Nanobody recognition of an actinomycete OST-HTH/LOTUS domain

The target was an OST-HTH/LOTUS domain protein from Actinomycetes. The site comprised helical faces around Lys85 and Leu106, strand residues including Trp122 and Tyr129, and neighboring loops. All structures and binding effects described here were computed, not measured.

Target sequence: MTASVLKRTLLRKDPTFSESDHGYRTFGEVLRNLAERGIVELGTGPAAGDPEVSLPERDEAGDAFALVAAVVSESDGPSALSGLKNHLRKRRPDFSEKALGYRNFLQFCRAAAEAGAVTLRWDDDAEDYLVTT

Starting nanobody: QVQLVESGGGLVQPGGSLRLSCAASGSLFRLLNVGWYRQAPGEQRESVASMDRGGNADYADSVKGRFTISRDNAKNTVALQMNSLKPEDTAVYYCHADGFRGPEEYEYWGQGTQVTVSS

Predicted starting complex, target first:
């Protein structure tokens, strides 16, 4: 949506909103501050001075692979696959491999291994995969 | 080998509830990821709810807050409690399980049970 549409929507929901109450002279200053902080992205709109406002685009799969690597690297040794998702959810409670398009957590971890974020090894004694960095 | 048999489907009015059940045969049920998929006519089969062997549940966005998956490893069963049903929930619902024995992965499907939500 454009900045002008966003401001109209905000004022419809909160008619008392004012930029000066938040220390800004214009709504464009509010948006530039949010963009500097990574909360929104500003793009070319249909008119000069009326930018397109969107949420930041990101590589959701790549971000998730980095999370797995971080959680695994915090362990004093290999992480068991069957308990690893619990640890991921402590950091990101809404984590779901299904939302990322994977059939199950093993397939997600295999994709992470193909991307070089982790290593998977089957352990007969544990009857489980072990995950390391 | 695992065999999966669903039950509990049927016809229900919008806003109603149904509980699907899936009985699993086999000695390794506790090691399986279990779940429910559904397929409406002319559409691809989609995941509805899943629960891994560690007890983590996941839901499709369209059913969050309305559906609850549960499992009972002592009875080798998995259930799907479906509340606040809508016409768009009409589909064949399939019990699903997957897991691994050694490095190899296995997948199992039930026969499906029809759920119809209609006035």
């Amino acid at each position: 949506m454009t900045a002008s549409v966003l401001k109209r929507t905000l004022l419809r929901k909160d008619p008392t909103f004012s930029e000066s109450d938040h220390g800004y002279r214009t709504f464009g200053e509010v948006l530039r501050n949010l963009a500097e902080r990574g909360i929104v992205e500003l793009g070319t709109g249909p008119a000069a001075g009326d930018p397109e406002v969107s949420l930041p685009e990101r590589d959701e799969a790549g971000d998730a692979f980095a999370l797995v690597a971080a959680v695994v690297s915090e362990s004093d040794g290999p992480s068991a696959l069957s308990g690893l998702k619990n640890h991921l959810r402590k950091r990101r409670p809404d984590f779901s491999e299904k939302a990322l398009g994977y059939r199950n957590f093993l397939q997600f971890c295999r994709a992470a291994a193909e991307a070089g974020a982790v290593t998977l090894r089957w352990d007969d004694d544990a009857e489980d995969y072990l995950v390391t960095t | 080998q695992v065999q999966l048999v669903e039950s509990g489907g049927g016809l229900v009015q919008p806003g109603g509830s149904l509980r699907l059940s899936c009985a699993a045969s086999g000695s390794l049920f506790r090691l399986l990821n279990v779940g429910w998929y559904r397929q409406a006519p002319g559409e691809q089969r989609e995941s509805v709810a899943s629960m891994d062997r560690g007890g983590n549940a996941d839901y499709a966005d369209s059913v969050k807050g309305r559906f609850t998956i549960s499992r009972d490893n002592a009875k080798n069963t998995v259930a799907l409690q479906m509340n606040s049903l809508k016409p768009e929930d009409t589909a064949v619902y399939y019990c699903h399980a997957d897991g691994f024995r050694g490095p190899e992965e296995y997948e199992y499907w039930g026969q499906g049970t029809q759920v119809t939500v209609s006035s």

Numbering runs sequentially along each chain, not by an antibody scheme. Initially, binder Phe100 in CDR3 lay against a hydrophobic patch of target Leu81, Leu106, Trp122 and Tyr129, while binder Arg53 in CDR2 paired with target Asp128. Each step mutated the binder and was compared with the baseline, the best design so far.

1. Incorporating L32N/F100Y was predicted to reduce affinity. Leu32 in CDR1 had no stable target contact, whereas Phe100 occupied the hydrophobic patch, where tyrosine added a hydroxyl. The variant could not be placed reliably, so neither mutation could be singled out.

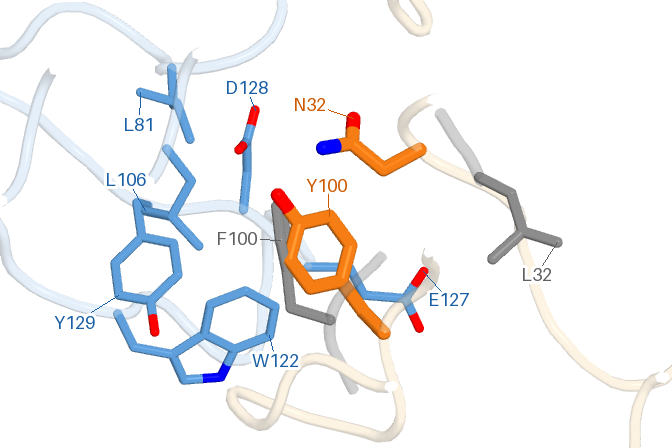
L32N/F100Y overlaid on the baseline pose near target Leu81, Trp122 and Tyr129, with old side chains gray, new ones orange and target residues blue. Here and below, any dashes link polar atoms that lie close in one sampled model; a bond that most other predictions lack is treated as absent in the text.

2. N56Y/G102F/E107Q was expected to weaken the complex greatly. Binder Asn56 in CDR2 had rested against target Lys85 and hydrogen-bonded to Asn86. In CDR3, Gly102 had grazed target Trp122 and Tyr129, and Glu107 had paired with target Arg103. No dependable pose emerged, perhaps because of the added rings or the lost charge.

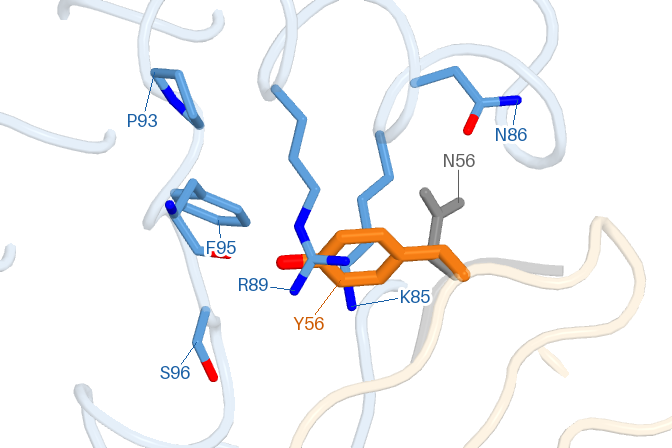
N56Y overlaid on the baseline pose near target Lys85, Asn86 and Arg89.

3. Swapped into the baseline, G102L/E105N severely impaired predicted binding. Binder Glu105 in CDR3 had formed salt bridges with target Arg103 and Arg110 and hydrogen bonds with Asn104 and Gln107. Neutral asparagine could not supply that charge, and leucine may have crowded the loop, although the variant's position was uncertain.

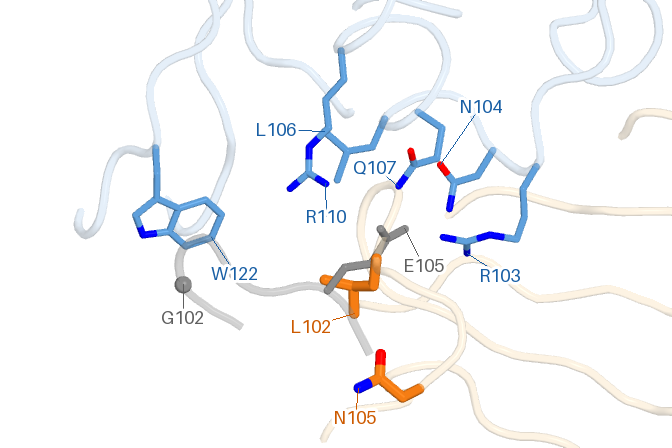
G102L/E105N overlaid on the baseline pose near target Arg103, Arg110 and Trp122.

4. For F100V/E107D, the prediction was weaker binding. Valine offered the hydrophobic patch less surface than phenylalanine, and aspartate shortened the acid that had reached target Arg103. Without a trustworthy pose, both remained possible causes.

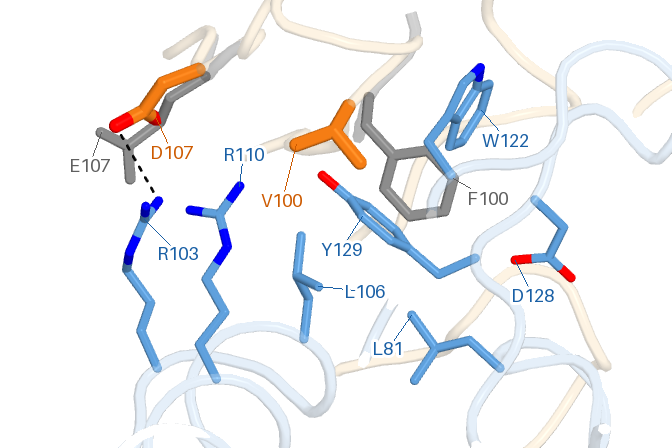
F100V/E107D near target Leu81, Arg103 and Trp122.

5. Incorporating D52K/N56W/G102M sharply reduced predicted affinity, and the binding mode was unresolved. Binder Asp52 in CDR2 had lain at the edge of contact with target Lys85, so lysine may have brought repulsion. Tryptophan and methionine also enlarged small residues facing the target.

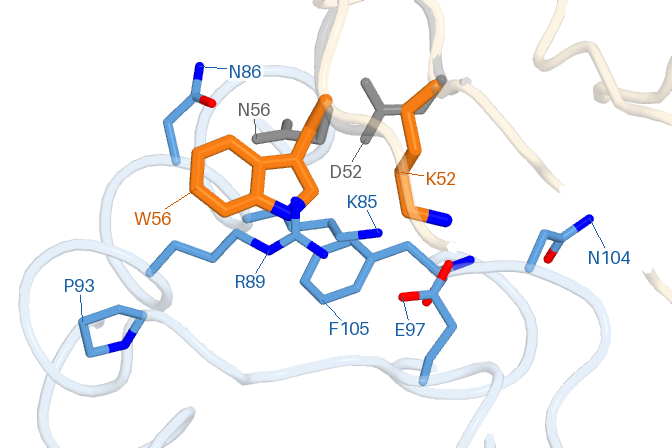
D52K/N56W overlaid on the baseline pose near target Lys85, Asn86 and Arg89.

6. L31H/D58E was expected to destabilize the complex considerably. Binder Leu31 in CDR1 had only brushed target Glu127. Binder Asp58 in CDR2 had paired with target Lys85 and Arg89 and hydrogen-bonded to Ser96, close to the like charge of Glu97. A longer acid may have fitted poorly there, but no reliable structure showed this.

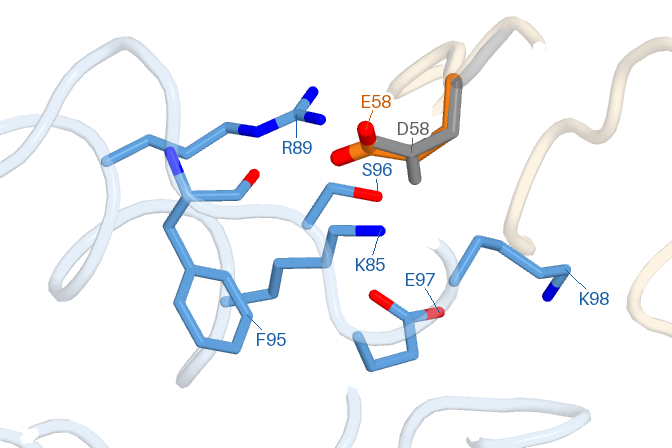
D58E overlaid on the baseline pose near target Lys85, Arg89 and Glu97.

7. Placed in the baseline, G54N/E107D greatly boosted predicted binding and was carried forward. Binder Gly54 in CDR2 had skimmed target Ser82 and Asn86; asparagine now hydrogen-bonded to Ser82. Position 107 lost its salt bridge to target Arg103, which was evidently dispensable in this setting. The nanobody shifted, bringing its Arg30 and Leu31 onto target Glu127 and its Arg101 onto Trp122, while binder residues 56 to 58 gave up contacts with target Lys85 and Arg89. The gain may have reflected this reseating as much as the new hydrogen bond.

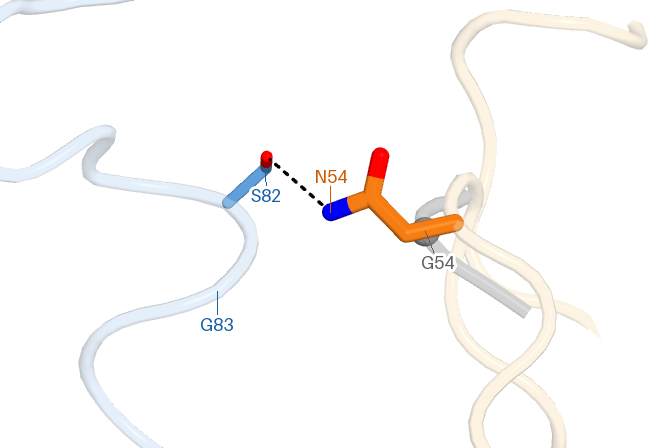
G54N near target Ser82 and Gly83, with the earlier binder overlaid on the new pose.

8. For L31H/P103Y, the forecast was much weaker binding. Binder Leu31 had been resting against target Glu127, and Pro103 in CDR3 had lightly contacted target Arg110 and Tyr129. Replacing proline with a large aromatic residue may have disturbed the loop, but the variant had no settled placement.

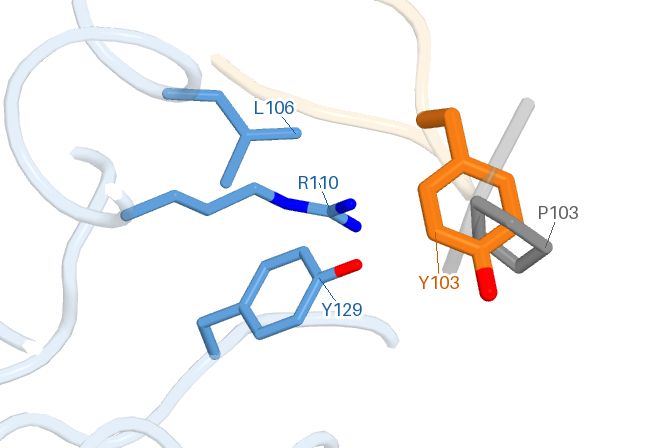
P103Y near target Leu106, Arg110 and Tyr129.

9. Incorporating V34M/F100Y raised predicted affinity, and both mutations were retained. Position 34 in CDR1 made no stable target contact before or after. Binder Tyr100 preserved the ring's contacts with the hydrophobic patch and target Asp128, and added hydrogen bonds to Asp128 and the Ser82 backbone. These polar partners plausibly suited the hydroxyl, although an indirect effect of Met34 was not excluded. F100Y had fared differently in step 1, with another companion mutation and starting pose.

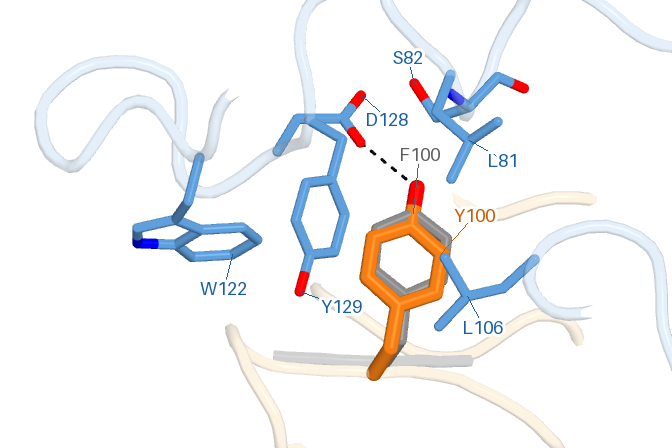
F100Y near target Leu81, Ser82, Asp128 and Tyr129.

10. L31H/Y100W/E105V was expected to weaken the complex markedly, and yielded no credible pose. Tryptophan replaced the binder's hydrogen-bonding tyrosine with a larger ring system. Valine removed the acid that had engaged target Arg103, Arg110, Asn104 and Gln107, and histidine replaced the leucine beside target Glu127. Any of these could have contributed.

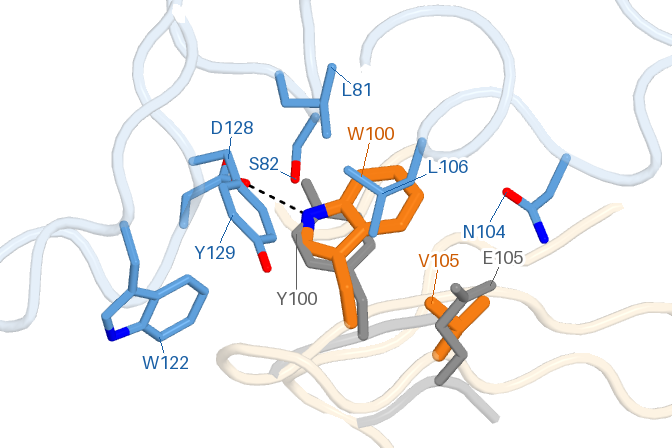
Y100W/E105V near target Ser82, Asn104, Leu106 and Asp128.

11. Introduced into the baseline, D52F/G102R strongly impaired modelled binding. Binder Asp52 had been hydrogen-bonded to target Asn86, and the Gly102 backbone to target Tyr129. Phenylalanine could not replace the former bond, and arginine may have strained the loop or repelled target Arg110. The new arrangement remained undetermined.

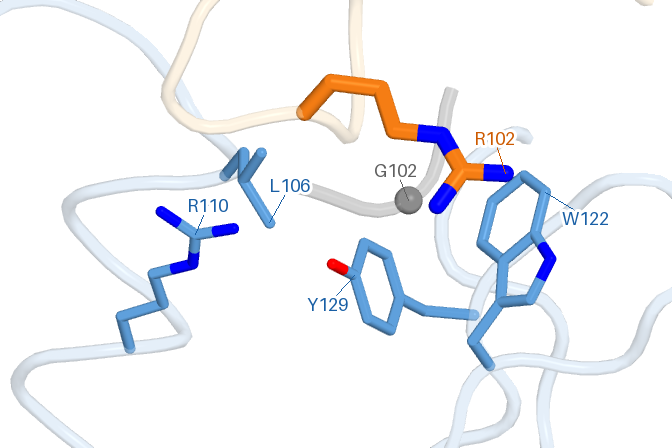
G102R overlaid on the baseline pose near target Arg110, Trp122 and Tyr129.

12. For L31I/Y100R, the prediction was far weaker binding. Binder Ile31 lost contact with target Glu127. Binder Arg100 formed a salt bridge with target Asp128 and still met Trp122 and Tyr129, but abandoned Leu81, Leu106 and the bond to Ser82. As the pose moved, binder Asn56 regained target Lys85 and Asn86, while Arg53 and Asn54 lost their hold on target Ser82. The new ion pair apparently could not compensate for these losses.

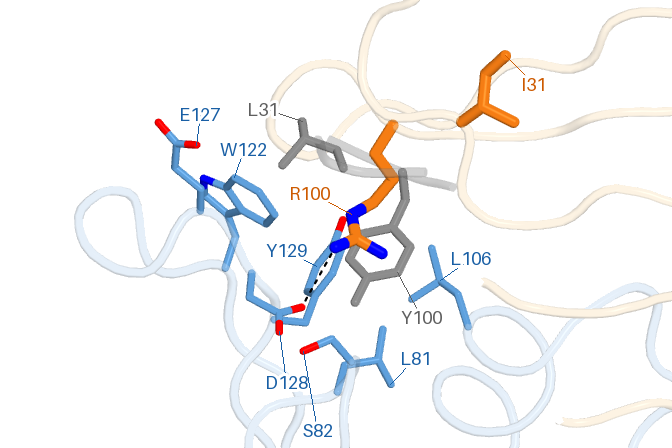
L31I/Y100R near target Leu81, Leu106, Glu127 and Asp128.

13. Incorporating D52Y/R53I/Y100F was predicted to reduce affinity steeply. Isoleucine could reproduce neither the salt bridge from binder Arg53 to target Asp128 nor its hydrogen bond to the Glu127 backbone. Position 100 lost its hydroxyl, and a bulky ring replaced the aspartate facing target Asn86. With no reliable pose, these effects could not be separated.

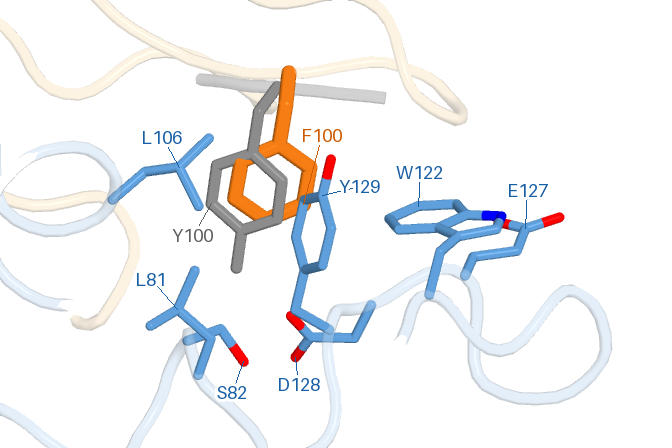
Y100F near target Ser82, Asp128 and Tyr129.

14. D52E/G102S was expected to weaken the complex substantially, and left the pose uncertain. Both changes were modest, but they altered the binder residues hydrogen-bonded to target Asn86 and Tyr129. This suggested little tolerance for extra atoms at one or both positions.

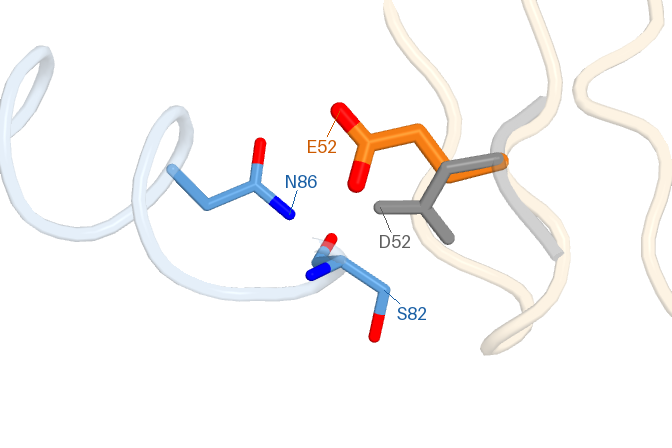
D52E overlaid on the baseline pose near target Ser82 and Asn86.

15. Swapped into the baseline, Y59F/R101K/P103G improved predicted binding and was kept. Binder position 59 in CDR2, previously without a stable contact, gained a backbone hydrogen bond to target Lys90. Binder Lys101 lost arginine's salt bridge to target Glu127 and only grazed Trp122, while Gly103 remained peripheral. The nanobody shifted again: its Asn33 met target Ser82 and Gly83, and its framework Tyr37 bonded to Asn86. Meanwhile, binder Arg53 stopped lying against target Ser82, and Asn54 and Tyr100 lost their bonds to it. The mutated side chains did not themselves explain the gain, which may have come from repositioning.

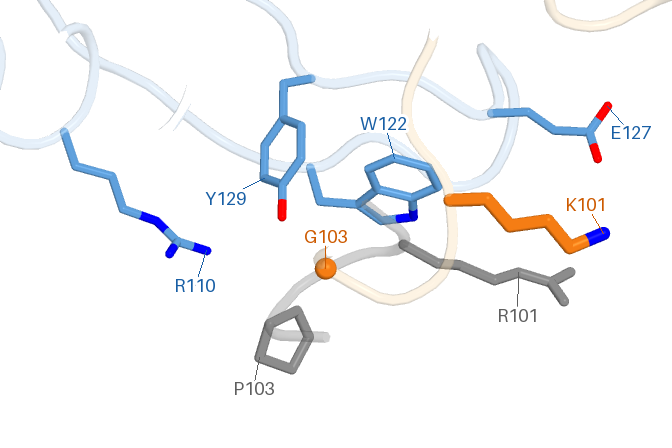
R101K/P103G near target Arg110, Trp122, Glu127 and Tyr129.

16. For R30K/D98E/E105D, the computed verdict was much weaker binding, with no dependable pose. Binder Arg30 in CDR1 had paired with target Glu127. In CDR3, Asp98 had lain against target Ser82 and bonded to the Gly83 backbone. Binder Glu105, despite nearby target Glu97, had contacted Asn104 and bonded to the backbone of target Phe105 and Leu106. Every charge was conserved, so side-chain reach or shape probably mattered.

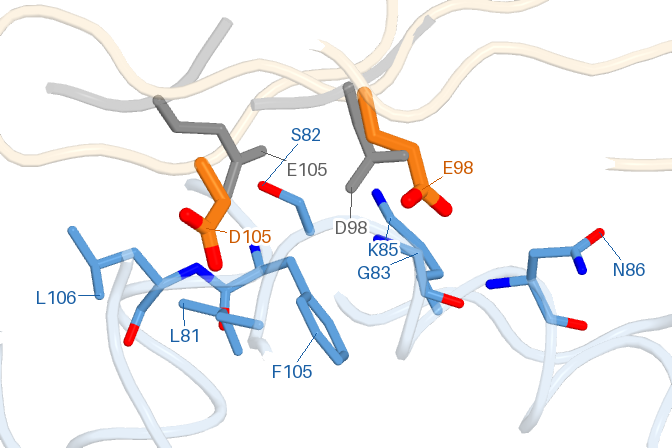
D98E/E105D overlaid on the baseline pose near target Ser82, Gly83, Phe105 and Leu106.

The best design came from step 15 and carried V34M/G54N/Y59F/F100Y/R101K/P103G/E107D. Its interface was modelled with confidence, and its predicted binding far exceeded that of the starting nanobody.

Final sequence: QVQLVESGGGLVQPGGSLRLSCAASGSLFRLLNMGWYRQAPGEQRESVASMDRNGNADFADSVKGRFTISRDNAKNTVALQMNSLKPEDTAVYYCHADGYKGGEEYDYWGQGTQVTVSS

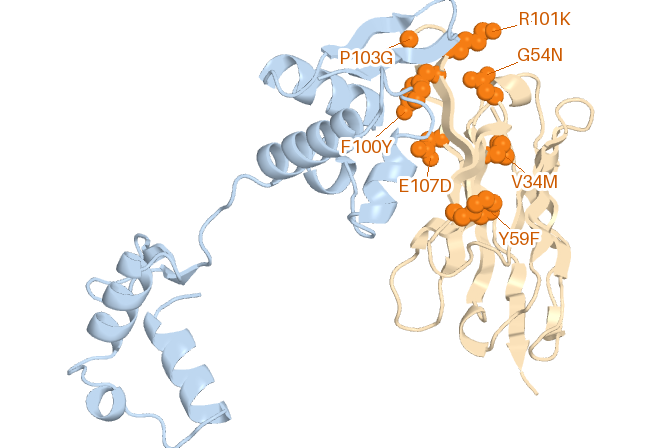
The final complex, with the target pale blue, the binder pale orange and side chains differing from the start as orange spheres.

The predictions favored an aromatic ring at binder position 100, tyrosine in the best design, against target Leu81, Ser82, Leu106 and Tyr129. Around it they favored complementary charges: binder Arg30 with target Glu127, Arg53 with Asp128, Asp58 with Lys90, and Asp107 with Lys85. Binder Asp98 and Glu105 accepted hydrogen bonds from the target backbone, and the hydroxyls of binder Tyr37, Ser47 and Ser50 engaged target Asn86.

The predictions also favored keeping binder Leu31, Asp52 and Gly102, since every variant that replaced one fared much worse. Valine, tryptophan or arginine at position 100, large rings at position 56, and changes to Glu105 likewise appeared only in weaker models. Because mutations always came in groups, these cautions remain inferences from combinations.